A lone tryptophan sits on a strand at the binding site of this target, a DUF2971 domain-containing protein from Clostridia, among a mixture of nonpolar and charged residues. The binder is a nanobody. Every structure and outcome here comes from computation, and none has been measured in an experiment.

Target sequence: MDYLYHYTNLSALARILKNRTIRLNSLKNVDDLNELVSADYSKAGQYCFVSSWTSEKEESIPMWNMYSNMDGVRIRLPVNPFERYTWEDPLQKGSIITSYIPQKDLYRENMFPLIEDDILHKVNYTDDEQLLYPNLRREVQHGIHIGYYIEINKLGKNKNISWEFQKEWRYLLYFMPISLKDMLKEPKLTKRRMGERVRNNINVAQDDYFLKIREECLDELEILCAPKIDKGDRILLECLTQVYCPQAIIKDSMLRIR

Starting nanobody: QVQLQESGGGLVQAGGSLRLSCAASERLSDFGSLGWFRQGPGKEREFAAAIRRSRGSTYYADSVKGRFTISRDNDKNTVYLQMNSLKPDDTAVYYCAALLMLSLLGTANEDFYDYWGQGTQVTVSS

Predicted starting complex, target first:
Amino acid sequence: MDYLYHYTNLSALARILKNRTIRLNSLKNVDDLNELVSADYSKAGQYCFVSSWTSEKEESIPMWNMYSNMDGVRIRLPVNPFERYTWEDPLQKGSIITSYIPQKDLYRENMFPLIEDDILHKVNYTDDEQLLYPNLRREVQHGIHIGYYIEINKLGKNKNISWEFQKEWRYLLYFMPISLKDMLKEPKLTKRRMGERVRNNINVAQDDYFLKIREECLDELEILCAPKIDKGDRILLECLTQVYCPQAIIKDSMLRIR
Amino acid sequence: QVQLQESGGGLVQAGGSLRLSCAASERLSDFGSLGWFRQGPGKEREFAAAIRRSRGSTYYADSVKGRFTISRDNDKNTVYLQMNSLKPDDTAVYYCAALLMLSLLGTANEDFYDYWGQGTQVTVSS
Repeated sequence: MDYLYHYTNLSALARILKNRTIRLNSLKNVDDLNELVSADYSKAGQYCFVSSWTSEKEESIPMWNMYSNMDGVRIRLPVNPFERYTWEDPLQKGSIITSYIPQKDLYRENMFPLIEDDILHKVNYTDDEQLLYPNLRREVQHGIHIGYYIEINKLGKNKNISWEFQKEWRYLLYFMPISLKDMLKEPKLTKRRMGERVRNNINVAQDDYFLKIREECLDELEILCAPKIDKGDRILLECLTQVYCPQAIIKDSMLRIR
Repeated sequence: QVQLQESGGGLVQAGGSLRLSCAASERLSDFGSLGWFRQGPGKEREFAAAIRRSRGSTYYADSVKGRFTISRDNDKNTVYLQMNSLKPDDTAVYYCAALLMLSLLGTANEDFYDYWGQGTQVTVSS
């Protein structure tokens, strides 16, 4: 699989092209409110940040209608089109990490990233309630203290089978309501407090996060106009790409809809 | 309740080899990282090696690089530490440990590891 497709509106595309970023949004702000909930927590999904894409090259009327009101755009980018950064692990001197998150973003207060190699995930469509609403809490012994670890990475990967038409792939990031400063000073206590803060539904500092797109991937950008795109918006799109991405390929929908 | 059980320790002459095993009571894929730590006589416990769930990247302390190899067998729920070219300074109790957090951060930091085995003695004679 070489490419993924993202349905959006012209305003969002303008921000993507100007800023060279893709927005990941907290699950508390997405269309399926059931993704916010686990078996043991009412709002744990808020810590899961997603950008929703599809592997389907063929145009989807439901996707046009749901995400662009039939008048937006679909973009195509290579899989994993994001910049990667190499830095020393602040929690272990001498350890080098390569991540989609730059080192400066580790230092945001109340927004601690879980750093993983792979952020791309194919959504699993299921009726299995244990997968849809997992138990996230695990008991962890820390010396004489008993704490709880929250397996937040279980969220954002399963959807009810009623959403299967999306054939969704996600870029997933997880941000926990703690700070690197506290993790550096008292790592065991901070991990224990993370569980308490999740139980209390403590918000992270921001509801979105932006991943930087590699310039060579923007050279492969393809933009497909929706069936009902306004003629003025079509002209504005051409102007926008001429300024920020002149190599982008613009195509019109093959669908004819009244 | 996660259980980790080390085996394969023993007495070996300098220059020899040993292979340590760590059997886990649940799937290795449930952990972000699995590691080996060691504590020599009169010394503090120190990091030796770790293997991450994602891509299976491996990390080694400088004192063991090139001599030790960490690996895993997901079907057997077992992590291995192959120790070659052993030196008397490698004499220690070796502990298997598991880190739940699915994050690359802190993989060599013992304070982040959630589960520990009881240890197995390795003695390297001159």

Numbering is sequential along each chain, not an antibody scheme. Residues belong to the binder unless marked as the target's.

## Mutant 1: position 103

Problem: With CDR3 Ser103 changed to Asn, how would the binder fare against the starting design?

Solution: Worse, by prediction. Both residues rest against target Leu114 and hydrogen-bond to the backbone of target Ile115. Asn109 loses its bond to the backbone of target Leu91, but the contacts offer no clear explanation. The start remains the working design, which changes only when a mutant improves on it.

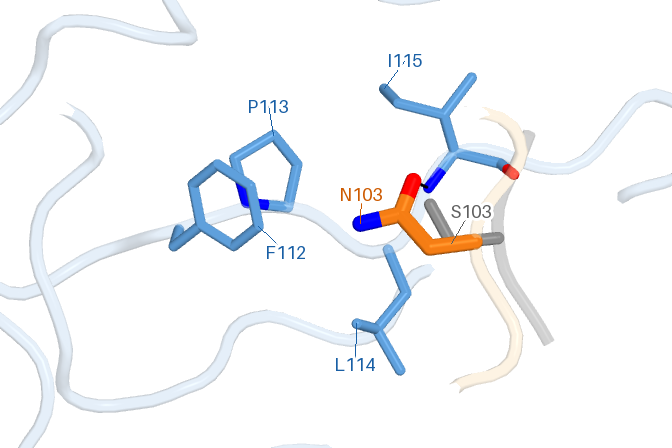
Ser103 to Asn, with the old side chain gray, the new one orange, and target residues including Leu114 and Ile115 blue. Only one of the repeated predictions is pictured each time, with dashes for its possible hydrogen bonds; the text goes by what most predictions agree on, which may be fewer bonds.

## Mutant 2: position 114

Problem: Is Asp114 to Tyr, in CDR3, good or bad for binding?

Solution: Bad; predicted binding drops sharply. The ring lies against target Val140, Tyr149 and Lys191, but cannot reproduce aspartate's salt bridge to that lysine. Charge pairing apparently matters more here than added packing.

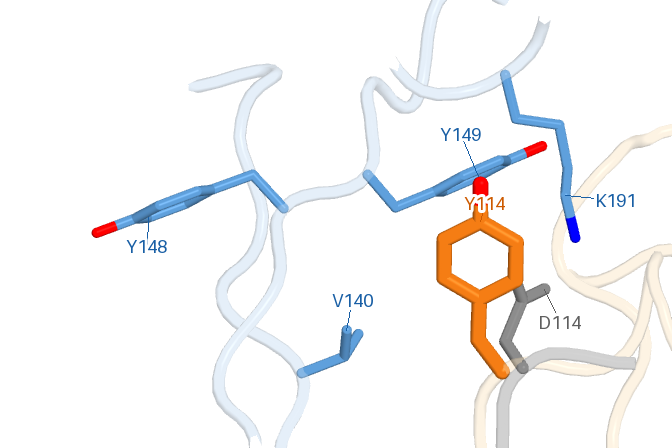
Asp114 to Tyr beside target Val140, Tyr149 and Lys191.

## Mutant 3: positions 55, 104, 111 and 112

Problem: Do Arg55 to Tyr in CDR2, plus Leu104 to Ala, Asp111 to Trp and Phe112 to Tyr in CDR3, raise, lower or preserve binding?

Solution: They lower predicted binding. Ala104 gives up leucine's packing around target Ile97 and Ile115 and its backbone pairing with the latter. Tyr112 loses target Leu91 and Met183, Trp111 loses target Pro187, and Tyr55 only grazes target Asp117. Thinner packing is a plausible shared cause.

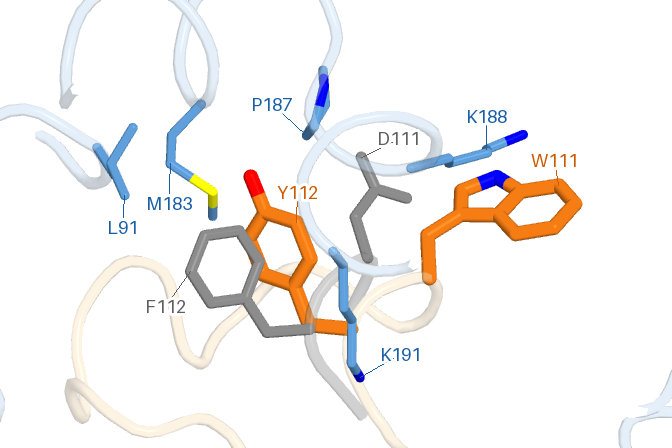
Phe112 to Tyr and Asp111 to Trp near target Pro187, Lys188 and Lys191.

## Mutant 4: positions 105 and 111

Problem: How does binding shift, if at all, with Leu105 to Tyr and Asp111 to Tyr?

Solution: It shifts downward in the model. Tyr105 stays in the nonpolar patch around target Trp87, exchanging target Ile97 for target Leu106, while Tyr111 loses target Pro187. The patch may prefer leucine to a larger, polar-tipped ring, though either replacement could be responsible.

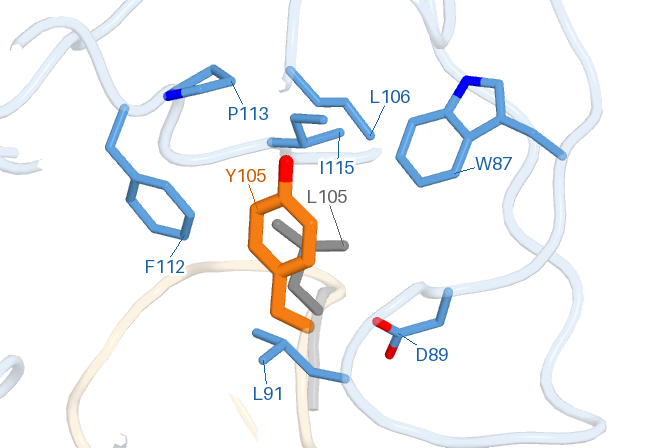
Leu105 to Tyr among target Trp87, Leu91, Leu106 and Phe112.

## Mutant 5: positions 101 and 104

Problem: What affinity change is expected from Met101 to Leu and Leu104 to Lys in CDR3?

Solution: None to speak of is predicted, so neither is kept. Lys104 preserves leucine's packing and backbone pairing and adds a salt bridge to target Asp117, though it nears positive target Arg84. Leu101 loses target Leu114. Gains and losses may cancel.

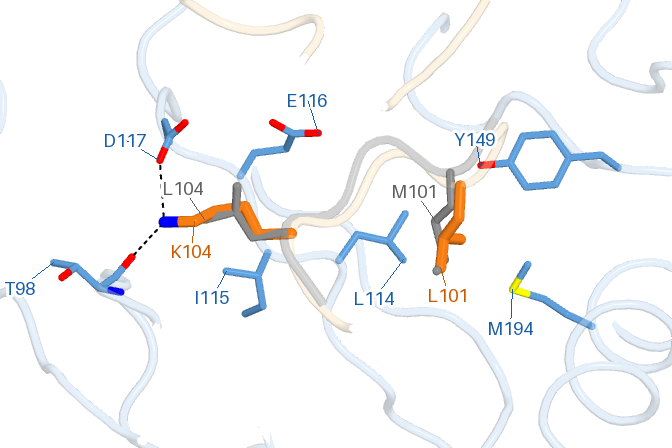
Leu104 to Lys and Met101 to Leu with target Leu114, Asp117 and Tyr149.

## Mutant 6: position 102

Problem: With CDR3 Leu102 changed to Asp, how would the binder compare with the working design?

Solution: Better, by prediction, and Asp102 is carried forward. It still touches target Asn153, and its backbone gains a hydrogen bond to target Tyr149. That bond and the polar surroundings may outweigh repulsion from nearby target Glu116.

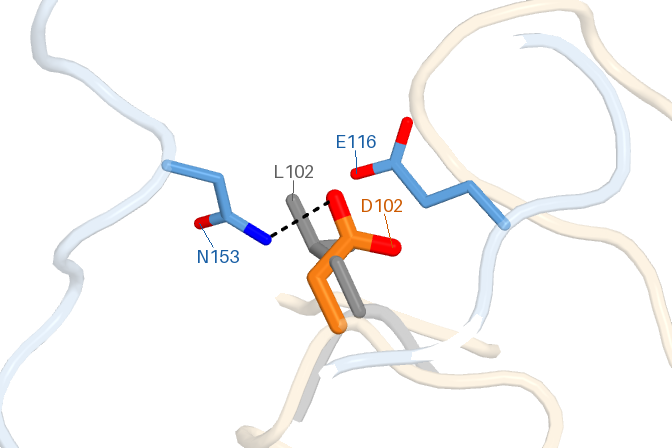
Leu102 to Asp beside target Glu116 and Asn153.

## Mutant 7: positions 55 and 103 to 105

Problem: Do Arg55 to Ala, Ser103 to Leu, Leu104 to Tyr and Leu105 to Ile help or hurt?

Solution: They hurt predicted binding greatly. Positions 103 and 104 both lose their hydrogen bonds to the backbone of target Ile115, and Ala55 forfeits a salt bridge to target Asp118. Tyr104 bonds to target Ser99 and Ile105 still meets target Trp87, apparently without compensating.

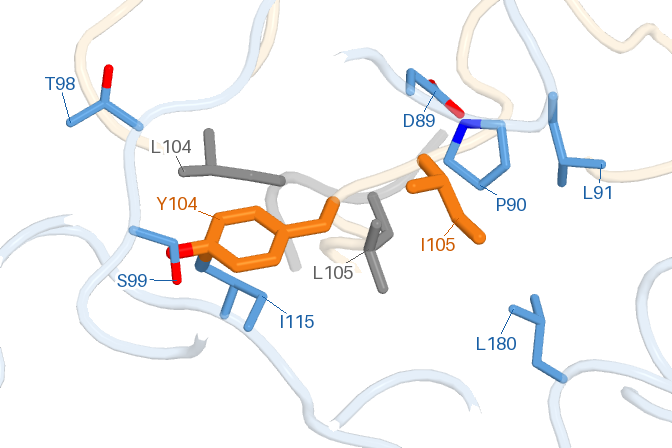
Leu105 to Ile and Leu104 to Tyr near target Leu91, Ser99 and Ile115.

## Mutant 8: position 106

Problem: Does Gly106 to Arg, in CDR3, strengthen, weaken or preserve binding?

Solution: It weakens modelled binding severely. The backbone bond to target Asp89 survives and arginine reaches target Leu91 and Met183, but Ser103 slips off target Leu114. A large side chain may crowd a loop that relies on glycine's size or flexibility.

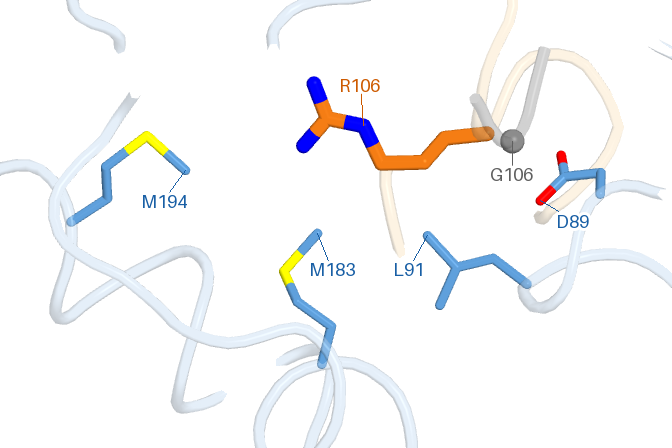
Gly106 to Arg with target Asp89, Leu91 and Met183.

## Mutant 9: positions 103 and 111

Problem: Which way, if any, does binding move with Ser103 to Met and Asp111 to Tyr?

Solution: Downward, as computed. Methionine lacks serine's hydroxyl, and the hydrogen bond to the backbone of target Ile115 disappears. Position 111 only brushes the target before and after, making 103 the likelier cause, though this is not isolated.

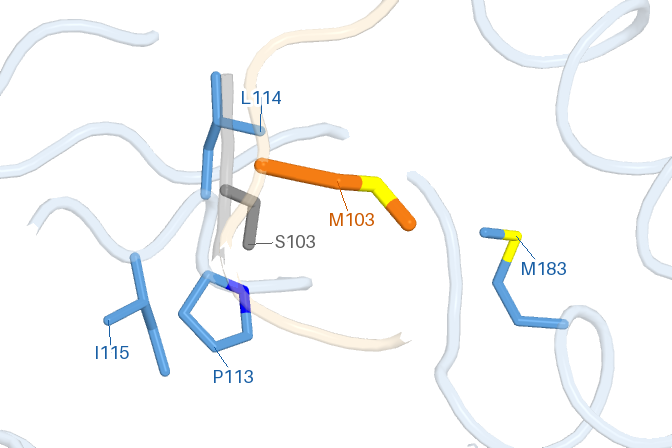
Ser103 to Met near target Leu114, Ile115 and Met183.

## Mutant 10: positions 103, 106, 112 and 114

Problem: What should happen to affinity with Ser103 to Leu, Gly106 to Lys, Phe112 to Leu and Asp114 to Gly?

Solution: A large decrease is predicted. The mutant cannot be placed reliably, so its contacts are unknown. It removes side chains that bonded to target Ile115 and Lys191, which may contribute.

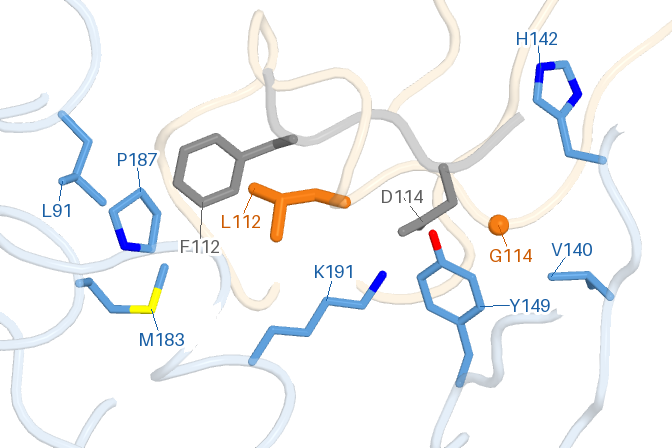
Phe112 to Leu and Asp114 to Gly with target Val140, Pro187 and Lys191.

## Mutant 11: positions 31, 59, 105 and 109

Problem: How would a binder fare with Phe31 to Ile in CDR1, Tyr59 to Ile in CDR2, and Leu105 to Ser and Asn109 to Met in CDR3?

Solution: Far worse, by prediction, with no trustworthy bound arrangement. Previously Tyr59 bonded to target Asp117, and Leu105 nestled among target Trp87, Phe112 and Ile115. Small, polar serine would plausibly suit that patch poorly, but blame cannot be assigned.

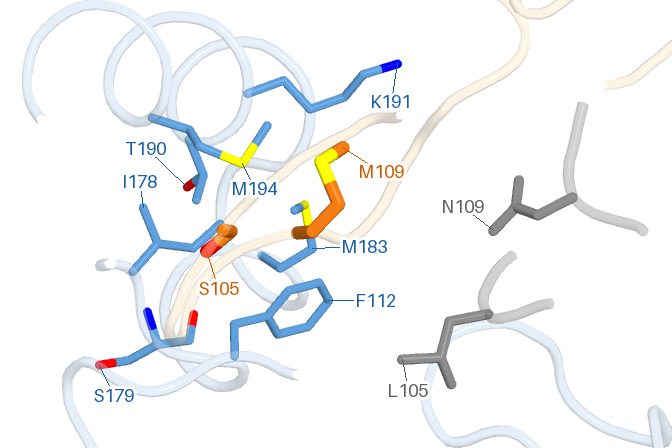
Leu105 to Ser and Asn109 to Met, laid onto the earlier design's pose, near target Phe112, Met183 and Lys191.

## Mutant 12: positions 53, 103, 107 and 112

Problem: Are Arg53 to Trp in CDR2, with Ser103 to Asn, Thr107 to Ile and Phe112 to Leu, good or bad for binding?

Solution: Good; predicted affinity rises, and all four are kept. Asn103 bonds to the backbones of target Pro113 and Ile115, and Arg52 gains a salt bridge to target Glu116. Leu112 retains target Pro187 and Lys191, while Trp53 and Ile107 make little or no contact. Asn103 alone scored worse earlier, so any benefit from it seems to depend on its neighbours.

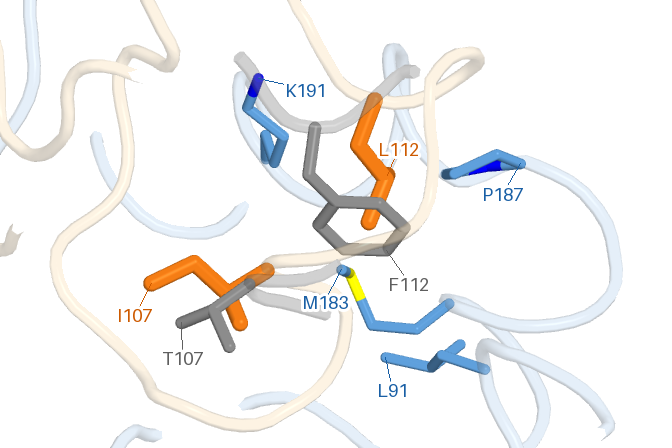
Phe112 to Leu and Thr107 to Ile with target Leu91, Met183 and Pro187.

## Mutant 13: position 52

Problem: Does Arg52 to Asn, in CDR2, raise, lower or maintain binding?

Solution: It lowers computed binding. Short, neutral asparagine makes no lasting target contact, so losing the salt bridge to target Glu116 is the probable reason.

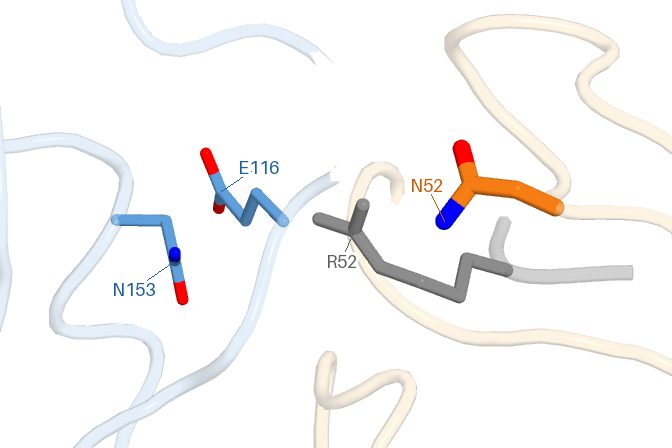
Arg52 to Asn near target Glu116 and Asn153.

## Mutant 14: position 30

Problem: Does binding shift with Asp30 to Arg in CDR1?

Solution: Hardly at all in the prediction, and Asp30 stays. Where aspartate skimmed the surface, arginine forms a salt bridge with target Glu151 but also lies against positive target Arg138. Attraction and repulsion may balance.

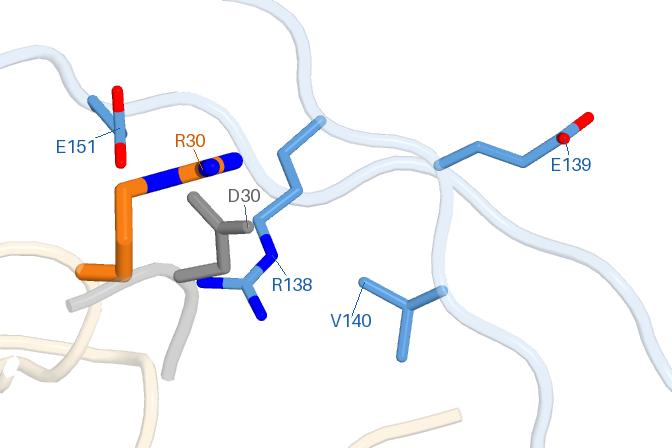
Asp30 to Arg beside target Arg138 and Glu151.

## Mutant 15: positions 54, 100, 106 and 109

Problem: What affinity change follows Ser54 to His in CDR2, with Leu100 to Tyr, Gly106 to Phe and Asn109 to Leu in CDR3?

Solution: A steep decrease is expected. Tyr100 bonds to target Arg138 and Phe106 adds nonpolar packing, but His54 is disengaged, Leu109 loses the bond to target Leu91, and Arg52 loses its salt bridge. Bulk at 106 is again a suspect.

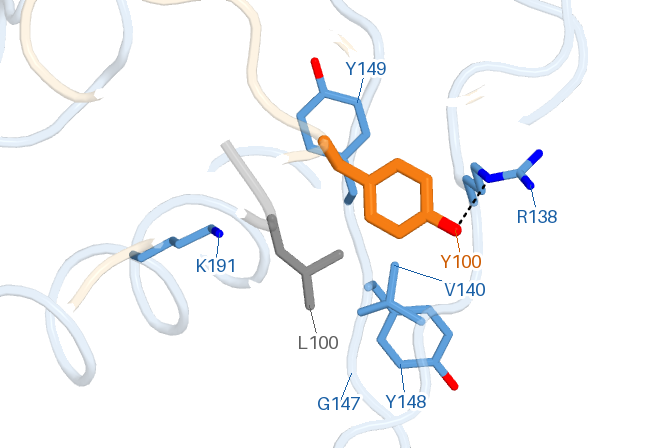
Leu100 to Tyr among target Arg138, Val140 and Tyr149.

## Mutant 16: positions 104 and 108

Problem: Were the working design to carry Leu104 to Thr and Ala108 to Gly in CDR3, how would it fare?

Solution: Better, as modelled, and both are adopted. Thr104 keeps the backbone pairing with target Ile115, adds a side-chain hydrogen bond to that backbone and touches target Ile97. Gly108 trades packing against target Gln92 for a backbone hydrogen bond to it. Either new bond could help.

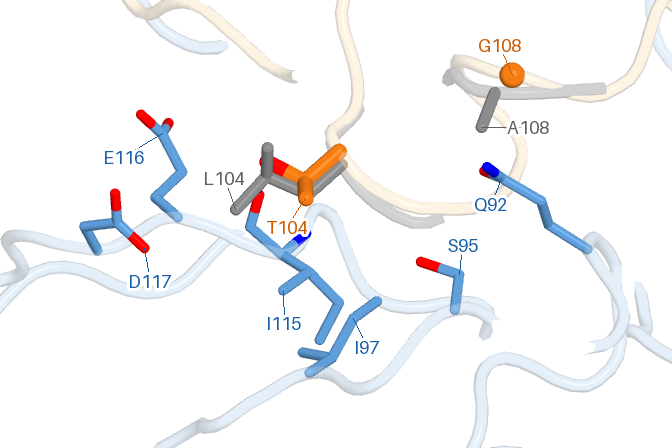
Leu104 to Thr and Ala108 to Gly with target Gln92, Ile97 and Ile115.

## Mutant 17: positions 26, 32, 102 and 115

Problem: Do Glu26 to Asp and Gly32 to Lys in CDR1, with Asp102 to Tyr and Tyr115 to Phe in CDR3, help or hurt?

Solution: They hurt; predicted binding falls a long way. Asp26 loses glutamate's hydrogen bond to target His142, Tyr102 loses aspartate's to target Asn153, and Arg52 and Arg55 lose salt bridges to target Glu116, which Tyr102 now touches. Pairing Lys32 with target Glu151 and resting Phe115 against target Val140 apparently cannot compensate.

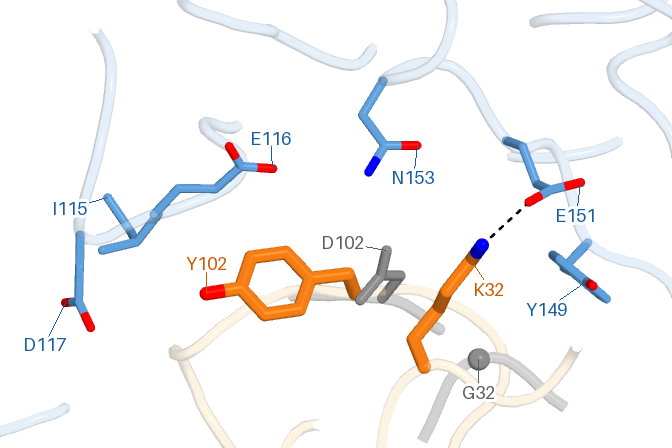
Asp102 to Tyr and Gly32 to Lys near target Glu116, Glu151 and Asn153.

## What the target wants

Mutant 16 is the best design, predicted to bind far better than the start. It carries Trp53, Asp102, Asn103, Thr104, Ile107, Gly108 and Leu112.

Final sequence: QVQLQESGGGLVQAGGSLRLSCAASERLSDFGSLGWFRQGPGKEREFAAAIRWSRGSTYYADSVKGRFTISRDNDKNTVYLQMNSLKPDDTAVYYCAALLMDNTLGIGNEDLYDYWGQGTQVTVSS

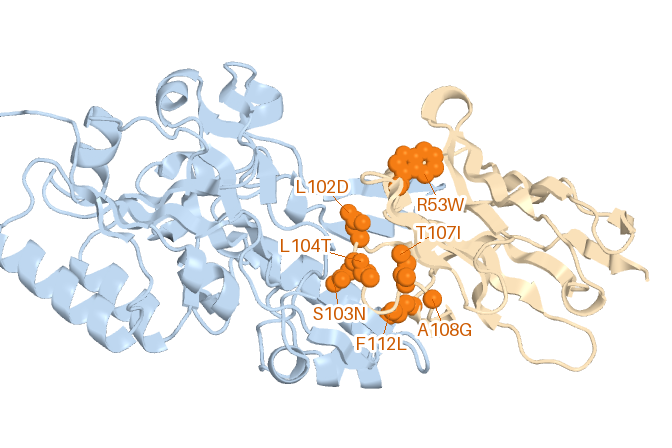
The final complex, with the target pale blue, the binder pale orange and changed side chains as orange spheres.

The predictions favor a CDR3 that hydrogen-bonds to the target backbone around Ile115, through compact polar residues at 103 and 104, while Leu105 occupies the patch beside target Trp87. These preferences rest mostly on combined replacements. Single replacements support Asp102 beside target Asn153, glycine at 106, Arg52 opposite target Glu116, and Asp114 opposite target Lys191.

They disfavor bulk at 106, nonpolar side chains at 103, and trading established hydrogen bonds or salt bridges for extra packing.